# Mutational analysis of a minibinder against bacterial tRNA-specific adenosine deaminase

Target, a bacterial tRNA-specific adenosine deaminase: MMDQEADIAAKEQKLSFSSGNSHSDWMKHALRLAENAFSEGEVPVGAIVVKDNRIIGRGYNQRERLNDPTAHAEIIAITAASGTLDDWRLDGCSLYVTKEPCSMCAGAVINSRISELIFGAYDDKKGCCGSLYQLCGDKRLDSRTAVKGGVEEQQCTAILQEFFQSQRS

Starting design, a 68-residue minibinder: SEKLKKRLLKRLNRQFAAFKKQALKNFKEDYSKASKGDKKQVVKDTALIMEINYEKFLEKAQAILELQ

Co-folded model of the target and the binder:
Amino acid sequence: MMDQEADIAAKEQKLSFSSGNSHSDWMKHALRLAENAFSEGEVPVGAIVVKDNRIIGRGYNQRERLNDPTAHAEIIAITAASGTLDDWRLDGCSLYVTKEPCSMCAGAVINSRISELIFGAYDDKKGCCGSLYQLCGDKRLDSRTAVKGGVEEQQCTAILQEFFQSQRS
Amino acid sequence: SEKLKKRLLKRLNRQFAAFKKQALKNFKEDYSKASKGDKKQVVKDTALIMEINYEKFLEKAQAILELQ
Repeated sequence: MMDQEADIAAKEQKLSFSSGNSHSDWMKHALRLAENAFSEGEVPVGAIVVKDNRIIGRGYNQRERLNDPTAHAEIIAITAASGTLDDWRLDGCSLYVTKEPCSMCAGAVINSRISELIFGAYDDKKGCCGSLYQLCGDKRLDSRTAVKGGVEEQQCTAILQEFFQSQRS
Repeated sequence: SEKLKKRLLKRLNRQFAAFKKQALKNFKEDYSKASKGDKKQVVKDTALIMEINYEKFLEKAQAILELQ
């Protein structure tokens, strides 16, 4: 009796519409921003900050365009999200970025208290959220950020590879 | 059962309509607050949100239609 009722409820719930986005769905938004960077001749990295199923901050790599070595997708997205919330604290927010954060951006994630970091392509040369180091989630840095890499990894890697191939003459 | 399919499809349609209404409200707010340079991105984000959720809606509708 109870097992049958749970099975029926689960089936009806499975057939119900839910507008909640998966990590993969959100990463597609970040990939669209990476395409903006690509079209401007920048290394194609895109980022969004999400809270309560809404995008509250957006960024893509603009280092060359702005002549700013800190104008990474993550920094721009975090700054925008803080402006949207009128608050430097981003607890309860998730950051989606198409490439593994470097040391600077990992530090920004820690400082902003972002609850969740989701990234696509690993960066074995400069990545500090799983490759060279695991800065986010390190309790010695007062970080409790949950980290998940490899989301939409093939597409995130492909846009980077396409960009570097396009830079060869 | 046809009665179950009809009930579930009617519920699904109401849920998706509610989603569309909220998405439009969110879009209007985001668009009005966006700087001139960001308005294009707000439009693109909204279009992607609609595409993803329409695909989810179609998947659920197909699953309902395949019920015994």

The binder lays two helices across a site with both hydrophobic and charged parts. Target F17, in a loop, is surrounded by binder L12, Q15, F16, F19, N53 and F57, while target L15 meets binder K60, I64 and L67. A target helix bearing D25, K28, H29 and R32 faces binder helix 2, next to a target strand carrying R54, I55 and R58. Salt bridges join binder R7 and K56 to target E12 and D25 respectively, binder E29 and D30 to target R54, and binder D45 to target R58.

All structures and binding outcomes described here are computed predictions rather than measurements. Each variant mutates the best design so far and is compared with it, and mutations are carried forward only where stated.

## 1. F57->T and K60->H

The pair F57->T and K60->H is strongly disfavored by the calculation. Originally, F57 rests against target F17, while K60 touches target L15 and hydrogen-bonds to the backbone of target K14. The variant cannot be placed reliably on the target. Lost aromatic packing is a plausible cause, but neither mutation is tested alone.

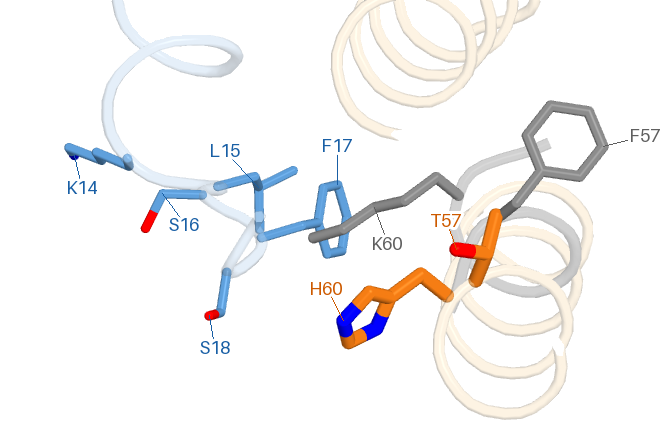
K60->H and F57->T near target K14, L15 and F17, with old side chains gray, new ones orange and target residues blue. The close-ups each come from a single predicted structure, whose polar contacts are dashed; the discussion ignores those that don't recur across predictions.

## 2. I49->Y

With I49->Y, the modelled interface improves, and the mutation is carried forward. On helix 2, isoleucine contacts target H29, whereas the longer tyrosine reaches target N21 and W26. Binder N53 gains a hydrogen bond to target N21, and binder D45 loses one to target H29. The added contact with the loop may outweigh that loss.

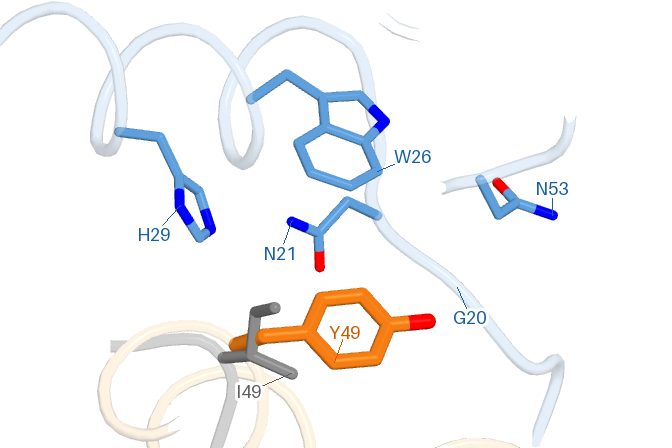
I49->Y with target N21, W26 and H29.

## 3. K3->E

K3->E leaves predicted binding essentially unchanged. Neither side chain makes a lasting target contact from this early position in helix 1, which probably explains why reversing the charge is tolerated.

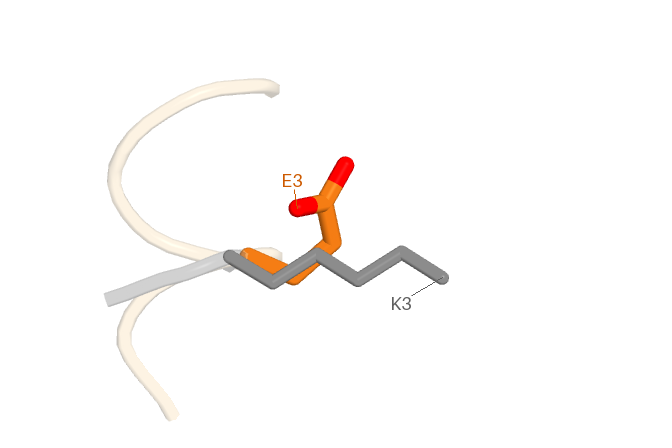
K3->E, with no target residue close enough to draw.

## 4. L48->D and K60->W

Together, L48->D and K60->W are predicted to impair binding severely. L48 had packed against target K28 and H29, and K60 against target L15; the variant has no dependable binding orientation. Burying a carboxylate in place of leucine could be costly, as could fitting in a bulky tryptophan.

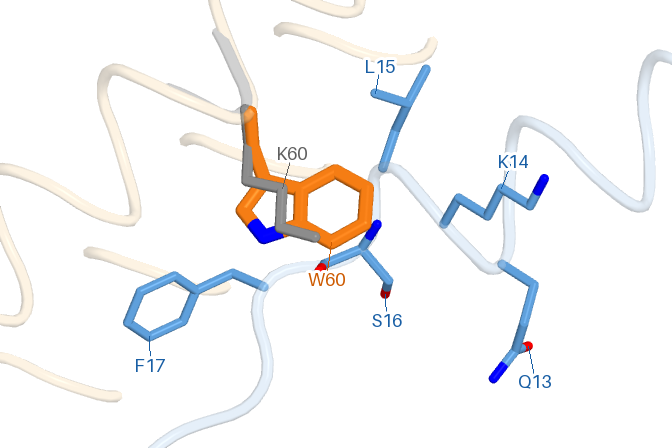
K60->W, overlaid on the earlier design's pose, with target K14, L15 and S16.

## 5. Q15->D and K56->S

The modelled interface deteriorates sharply with Q15->D and K56->S. Q15 had contacted target F17 and its backbone, while K56 had paired with target D25 and hydrogen-bonded to the backbone of target G20. The variant's placement is too uncertain to assign contacts, but both shorter side chains may fail to reach these partners.

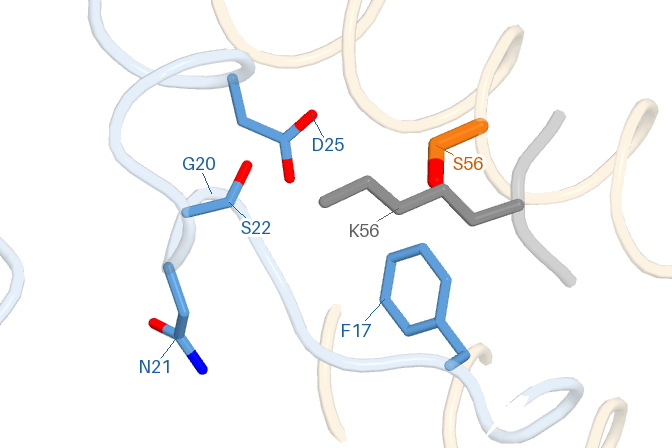
K56->S with target F17, G20 and D25.

## 6. D45->L

D45->L is heavily disfavored by the calculation. The aspartate on helix 2 lies against target I55 and forms a salt bridge with target R58. Leucine touches target L33 and R58 but cannot balance the arginine's charge, and binder Q41 also loses contact with that arginine. Packing alone seems a poor substitute for the ion pair.

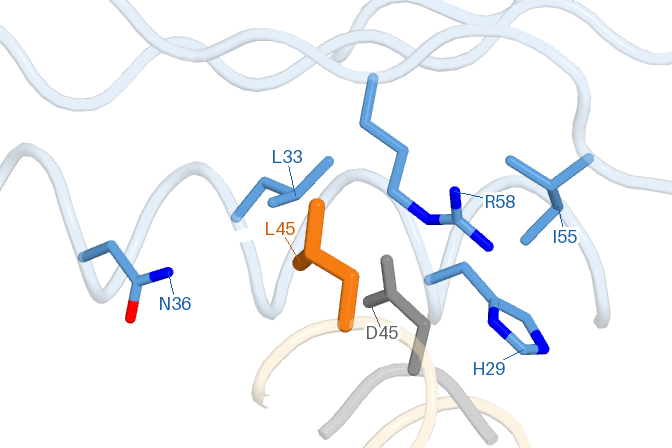
D45->L with target L33, I55 and R58.

## 7. K56->Q

K56->Q is predicted to impair binding. Glutamine gives up the salt bridge to target D25 and the backbone hydrogen bond to target G20, instead contacting target F17 and the backbone of target S18. These neutral interactions apparently do not repay the loss of a positive charge opposite the aspartate.

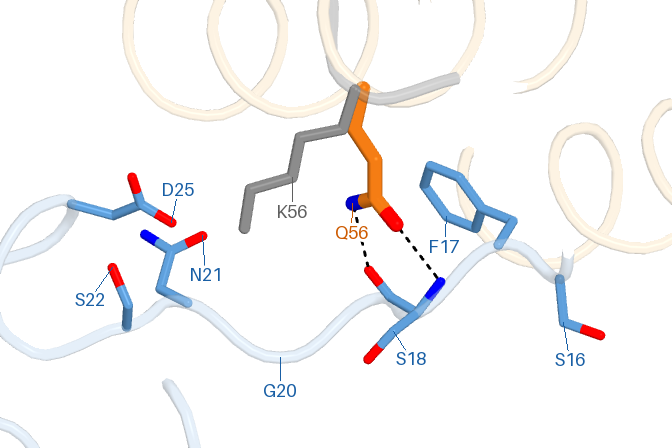
K56->Q with target F17, S18, G20 and D25.

## 8. F16->W

The calculation is indifferent to F16->W. Both aromatic side chains pack against target F17 from helix 1, so the larger ring appears to fit without finding an additional partner.

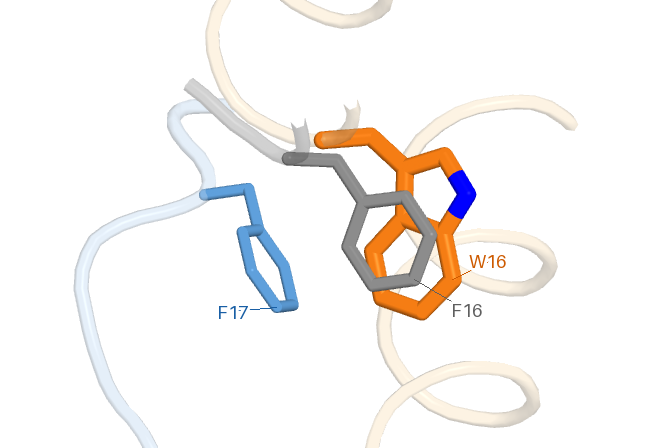
F16->W beside target F17.

## 9. Q15->W and K56->N

Combining Q15->W with K56->N is predicted to impair binding greatly, and no reliable bound arrangement emerges. Tryptophan lacks the amide that bonded to the backbone of target F17, and asparagine cannot form a salt bridge with target D25. Variant 7 suggests that the lost charge contributes, but the share due to binder position 15 is unknown.

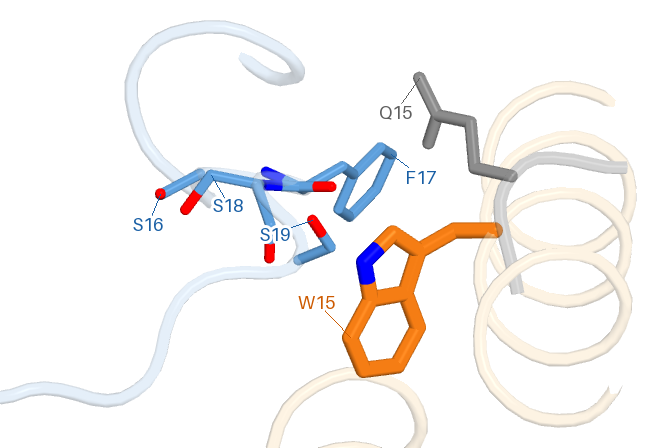
Q15->W with the target loop from S16 to S19.

## 10. N26->W and D45->Q

With N26->W and D45->Q, the modelled interface deteriorates markedly. The tryptophan keeps the asparagine's contact with target R54 and adds target N53. The glutamine lies against target H29, giving up target I55 and the salt bridge to target R58. As in variant 6, removing this acid is a likely cause, although the tryptophan may contribute.

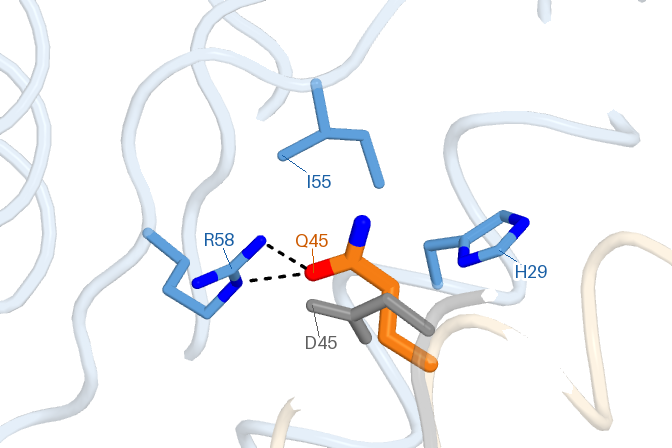
D45->Q with target H29, I55 and R58.

## 11. D30->A and K60->R

The calculation strongly disfavors D30->A with K60->R. Alanine removes a salt bridge from helix 1 to target R54 and offers no contact in return. Arginine still touches target L15, but the backbone hydrogen bond moves from target K14 to S16. The missing salt bridge seems the likelier cause, though it is not isolated.

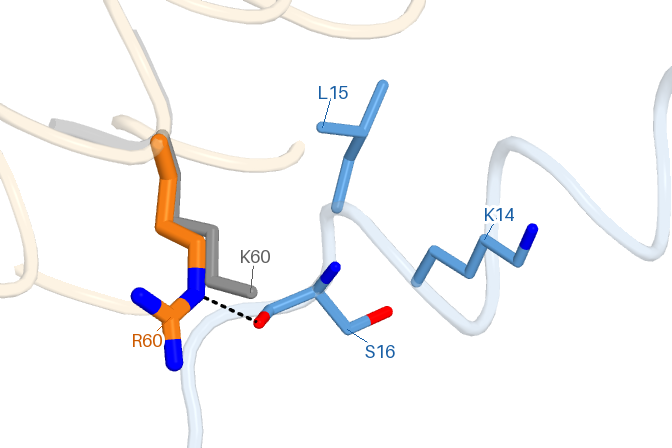
K60->R with target K14, L15 and S16.

## 12. Q41->D

Q41->D is predicted to improve binding and joins I49->Y in the best design so far. Glutamine had touched target L33 and R58; aspartate stays against the latter and forms a salt bridge with target R32. Another acid plausibly suits this arginine-rich patch. Meanwhile, binder D45 regains its hydrogen bond to target H29, binder Y49 leaves target W26, and binder K44 comes close to the like-charged target R32.

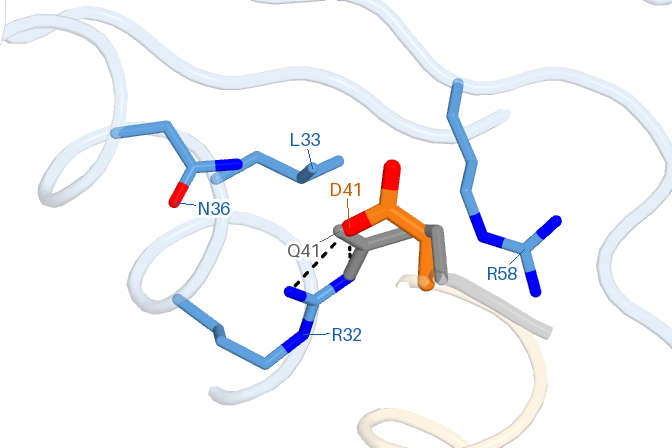
Q41->D with target R32, L33, N36 and R58.

## 13. Y49->L and K60->S

The modelled interface fares about the same with Y49->L and K60->S. Y49 had packed against target N21 and hydrogen-bonded to target N53, whereas leucine only grazes target N21 and H29. Serine loses the lysine's bond to the backbone of target K14 and just brushes target L15 and S16. The contacts do not explain why this costs so little. Binder K60 appears dispensable here, although its larger replacements in earlier variants could still be harmful.

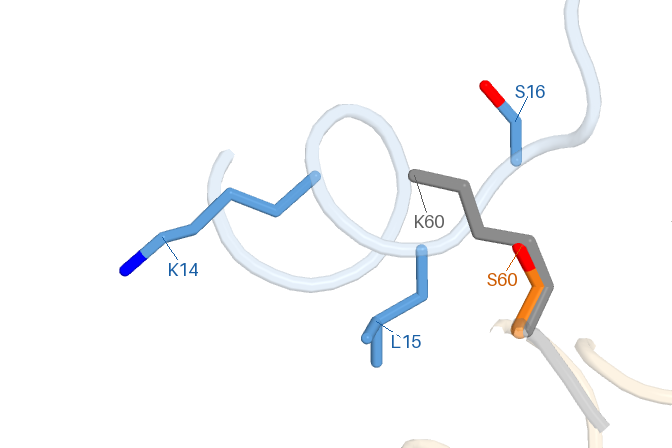
K60->S with target K14, L15 and S16.

## 14. S32->R

S32->R is neither favored nor disfavored by the calculation. The serine on helix 1 has no stable partner on the target, and arginine finds none despite its longer reach.

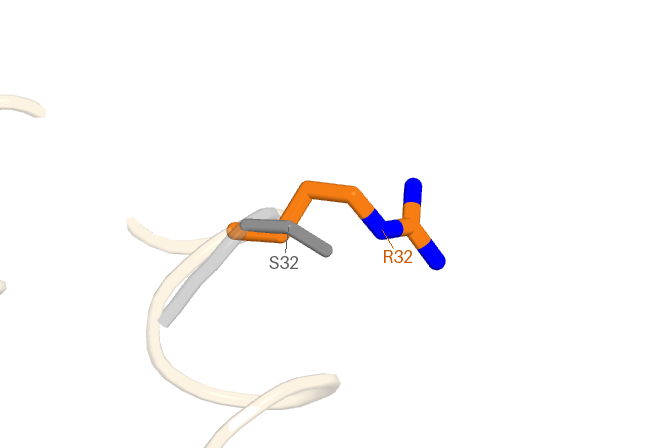
S32->R, with no target residue within drawing range.

## 15. R11->N and D38->E

Predicted binding holds steady with R11->N and D38->E. R11 had touched target S16 and hydrogen-bonded to the backbone of target E12, which asparagine scarcely reaches. Neither acid at binder position 38 engages the target. The arginine's contacts therefore seem to contribute little.

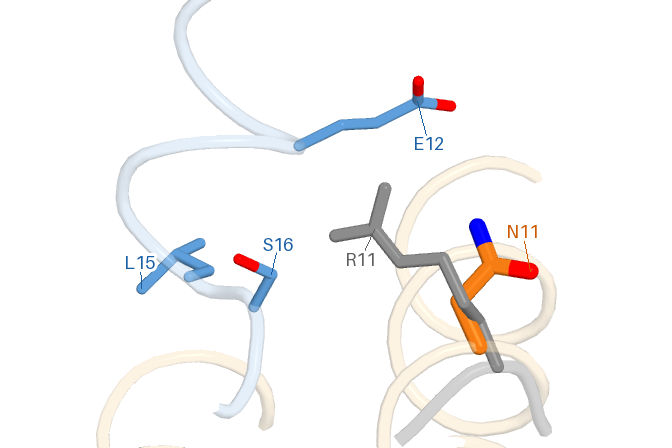
R11->N with target E12, L15 and S16.

## 16. L4->G

L4->G makes no appreciable difference to predicted binding. Leucine only skims target E12, and glycine has no persistent contact. Binder R11 and I52 lose packing against target S16 and K28, respectively. Glycine generally weakens helices, but this may matter less so near the chain's end.

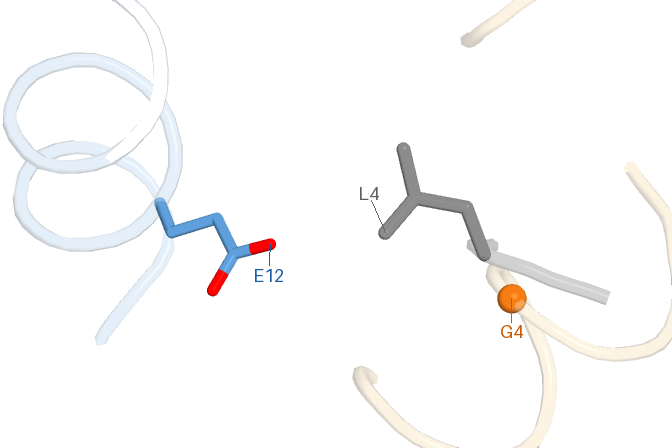
L4->G beside target E12.

## 17. V43->E

With V43->E, the modelled interface neither improves nor deteriorates. This helix 2 position makes no consistent target contact with either side chain. Elsewhere, binder Y49 regains target W26 and binder L67 loses target K11, with no evident net effect.

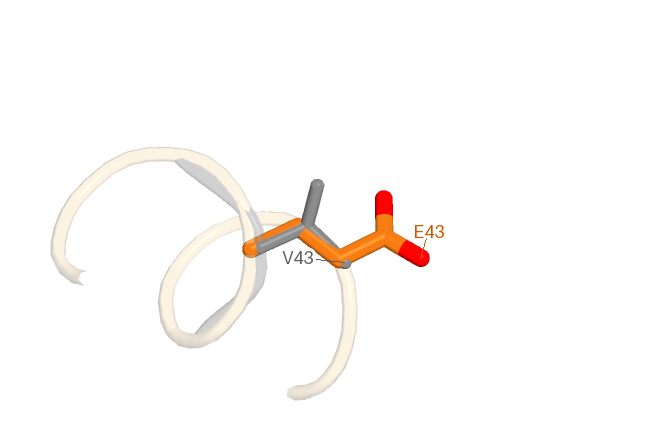
V43->E, with no target residue near enough to show.

## 18. V42->W

The calculation treats V42->W as roughly neutral. Valine makes only glancing contact with target R58, while tryptophan packs against it. Aromatic rings often pair well with arginine, but this extra contact brings no apparent benefit.

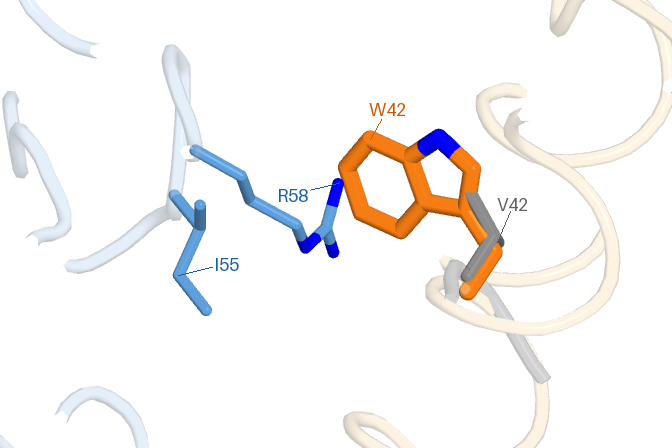
V42->W with target I55 and R58.

## 19. T46->F and E55->K

The pair T46->F and E55->K is favored by the calculation, and both mutations are kept. Neither helix 2 position holds a target contact before or after. Binder D41 gains a hydrogen bond to target N36 and leaves target R58, binder Q15 trades its hydrogen bond to target S16 for packing, and binder L67 loses target K11. These shifts do not clearly explain the gain. An indirect effect on the binder's helices is possible, and neither mutation can be credited alone.

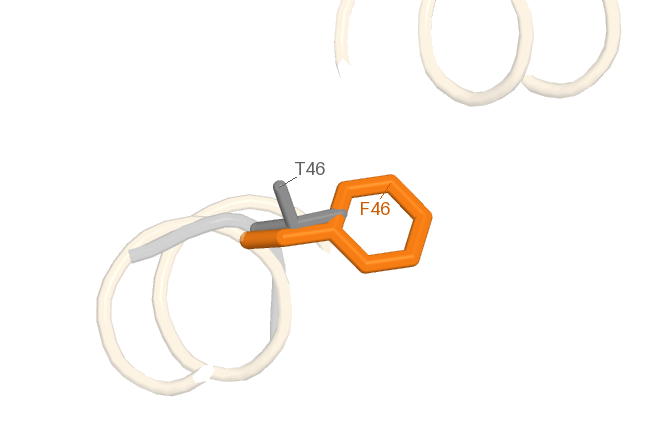
T46->F, with no target residue close enough to appear.

## The final design and what the target wants

The best design overall carries Q41->D, T46->F, I49->Y and E55->K. It is strongly favored over the starting design, and its interface is modelled with confidence.

Final sequence: SEKLKKRLLKRLNRQFAAFKKQALKNFKEDYSKASKGDKKDVVKDFALYMEINYKKFLEKAQAILELQ

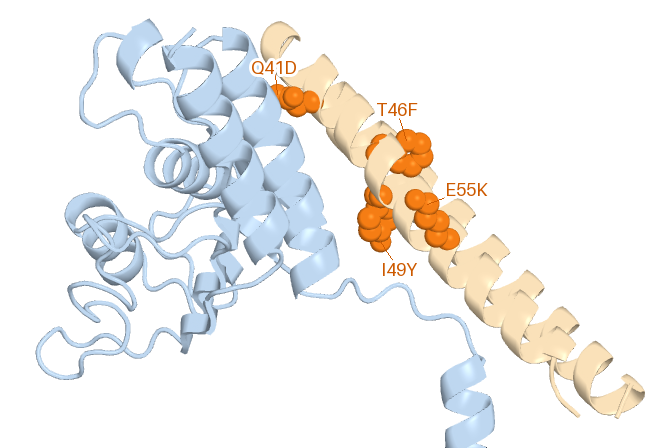
The final complex, with the target pale blue, the binder pale orange and side chains that differ from the start as orange spheres.

The predictions favor matched charges along binder helix 2. The clearest evidence, from single mutations, supports aspartates at binder positions 41 and 45, facing target R32 and R58, and lysine at position 56, facing target D25. An acid at binder position 30, opposite target R54, probably matters too, although it changes only in a double mutant.

The models also retain hydrophobic packing: binder L12, F16, F19 and F57 around target F17, binder I64 and L67 on target L15, and binder L48 against the target helix. Binder position 16 accepts phenylalanine or tryptophan. At position 49, tyrosine reaching target N21 is favored over isoleucine, though leucine does about as well alongside K60->S. Binder F46 and K55 are favored as a pair, for unresolved reasons.

The predictions argue against neutralizing binder D45 or K56. Less directly, they caution against small polar residues at binder positions 48 and 57 and against replacing Q15. Extra bulk at positions 16 and 42 brings no predicted gain, nor do the changes tried at peripheral positions 3, 4, 11, 32, 38 and 43.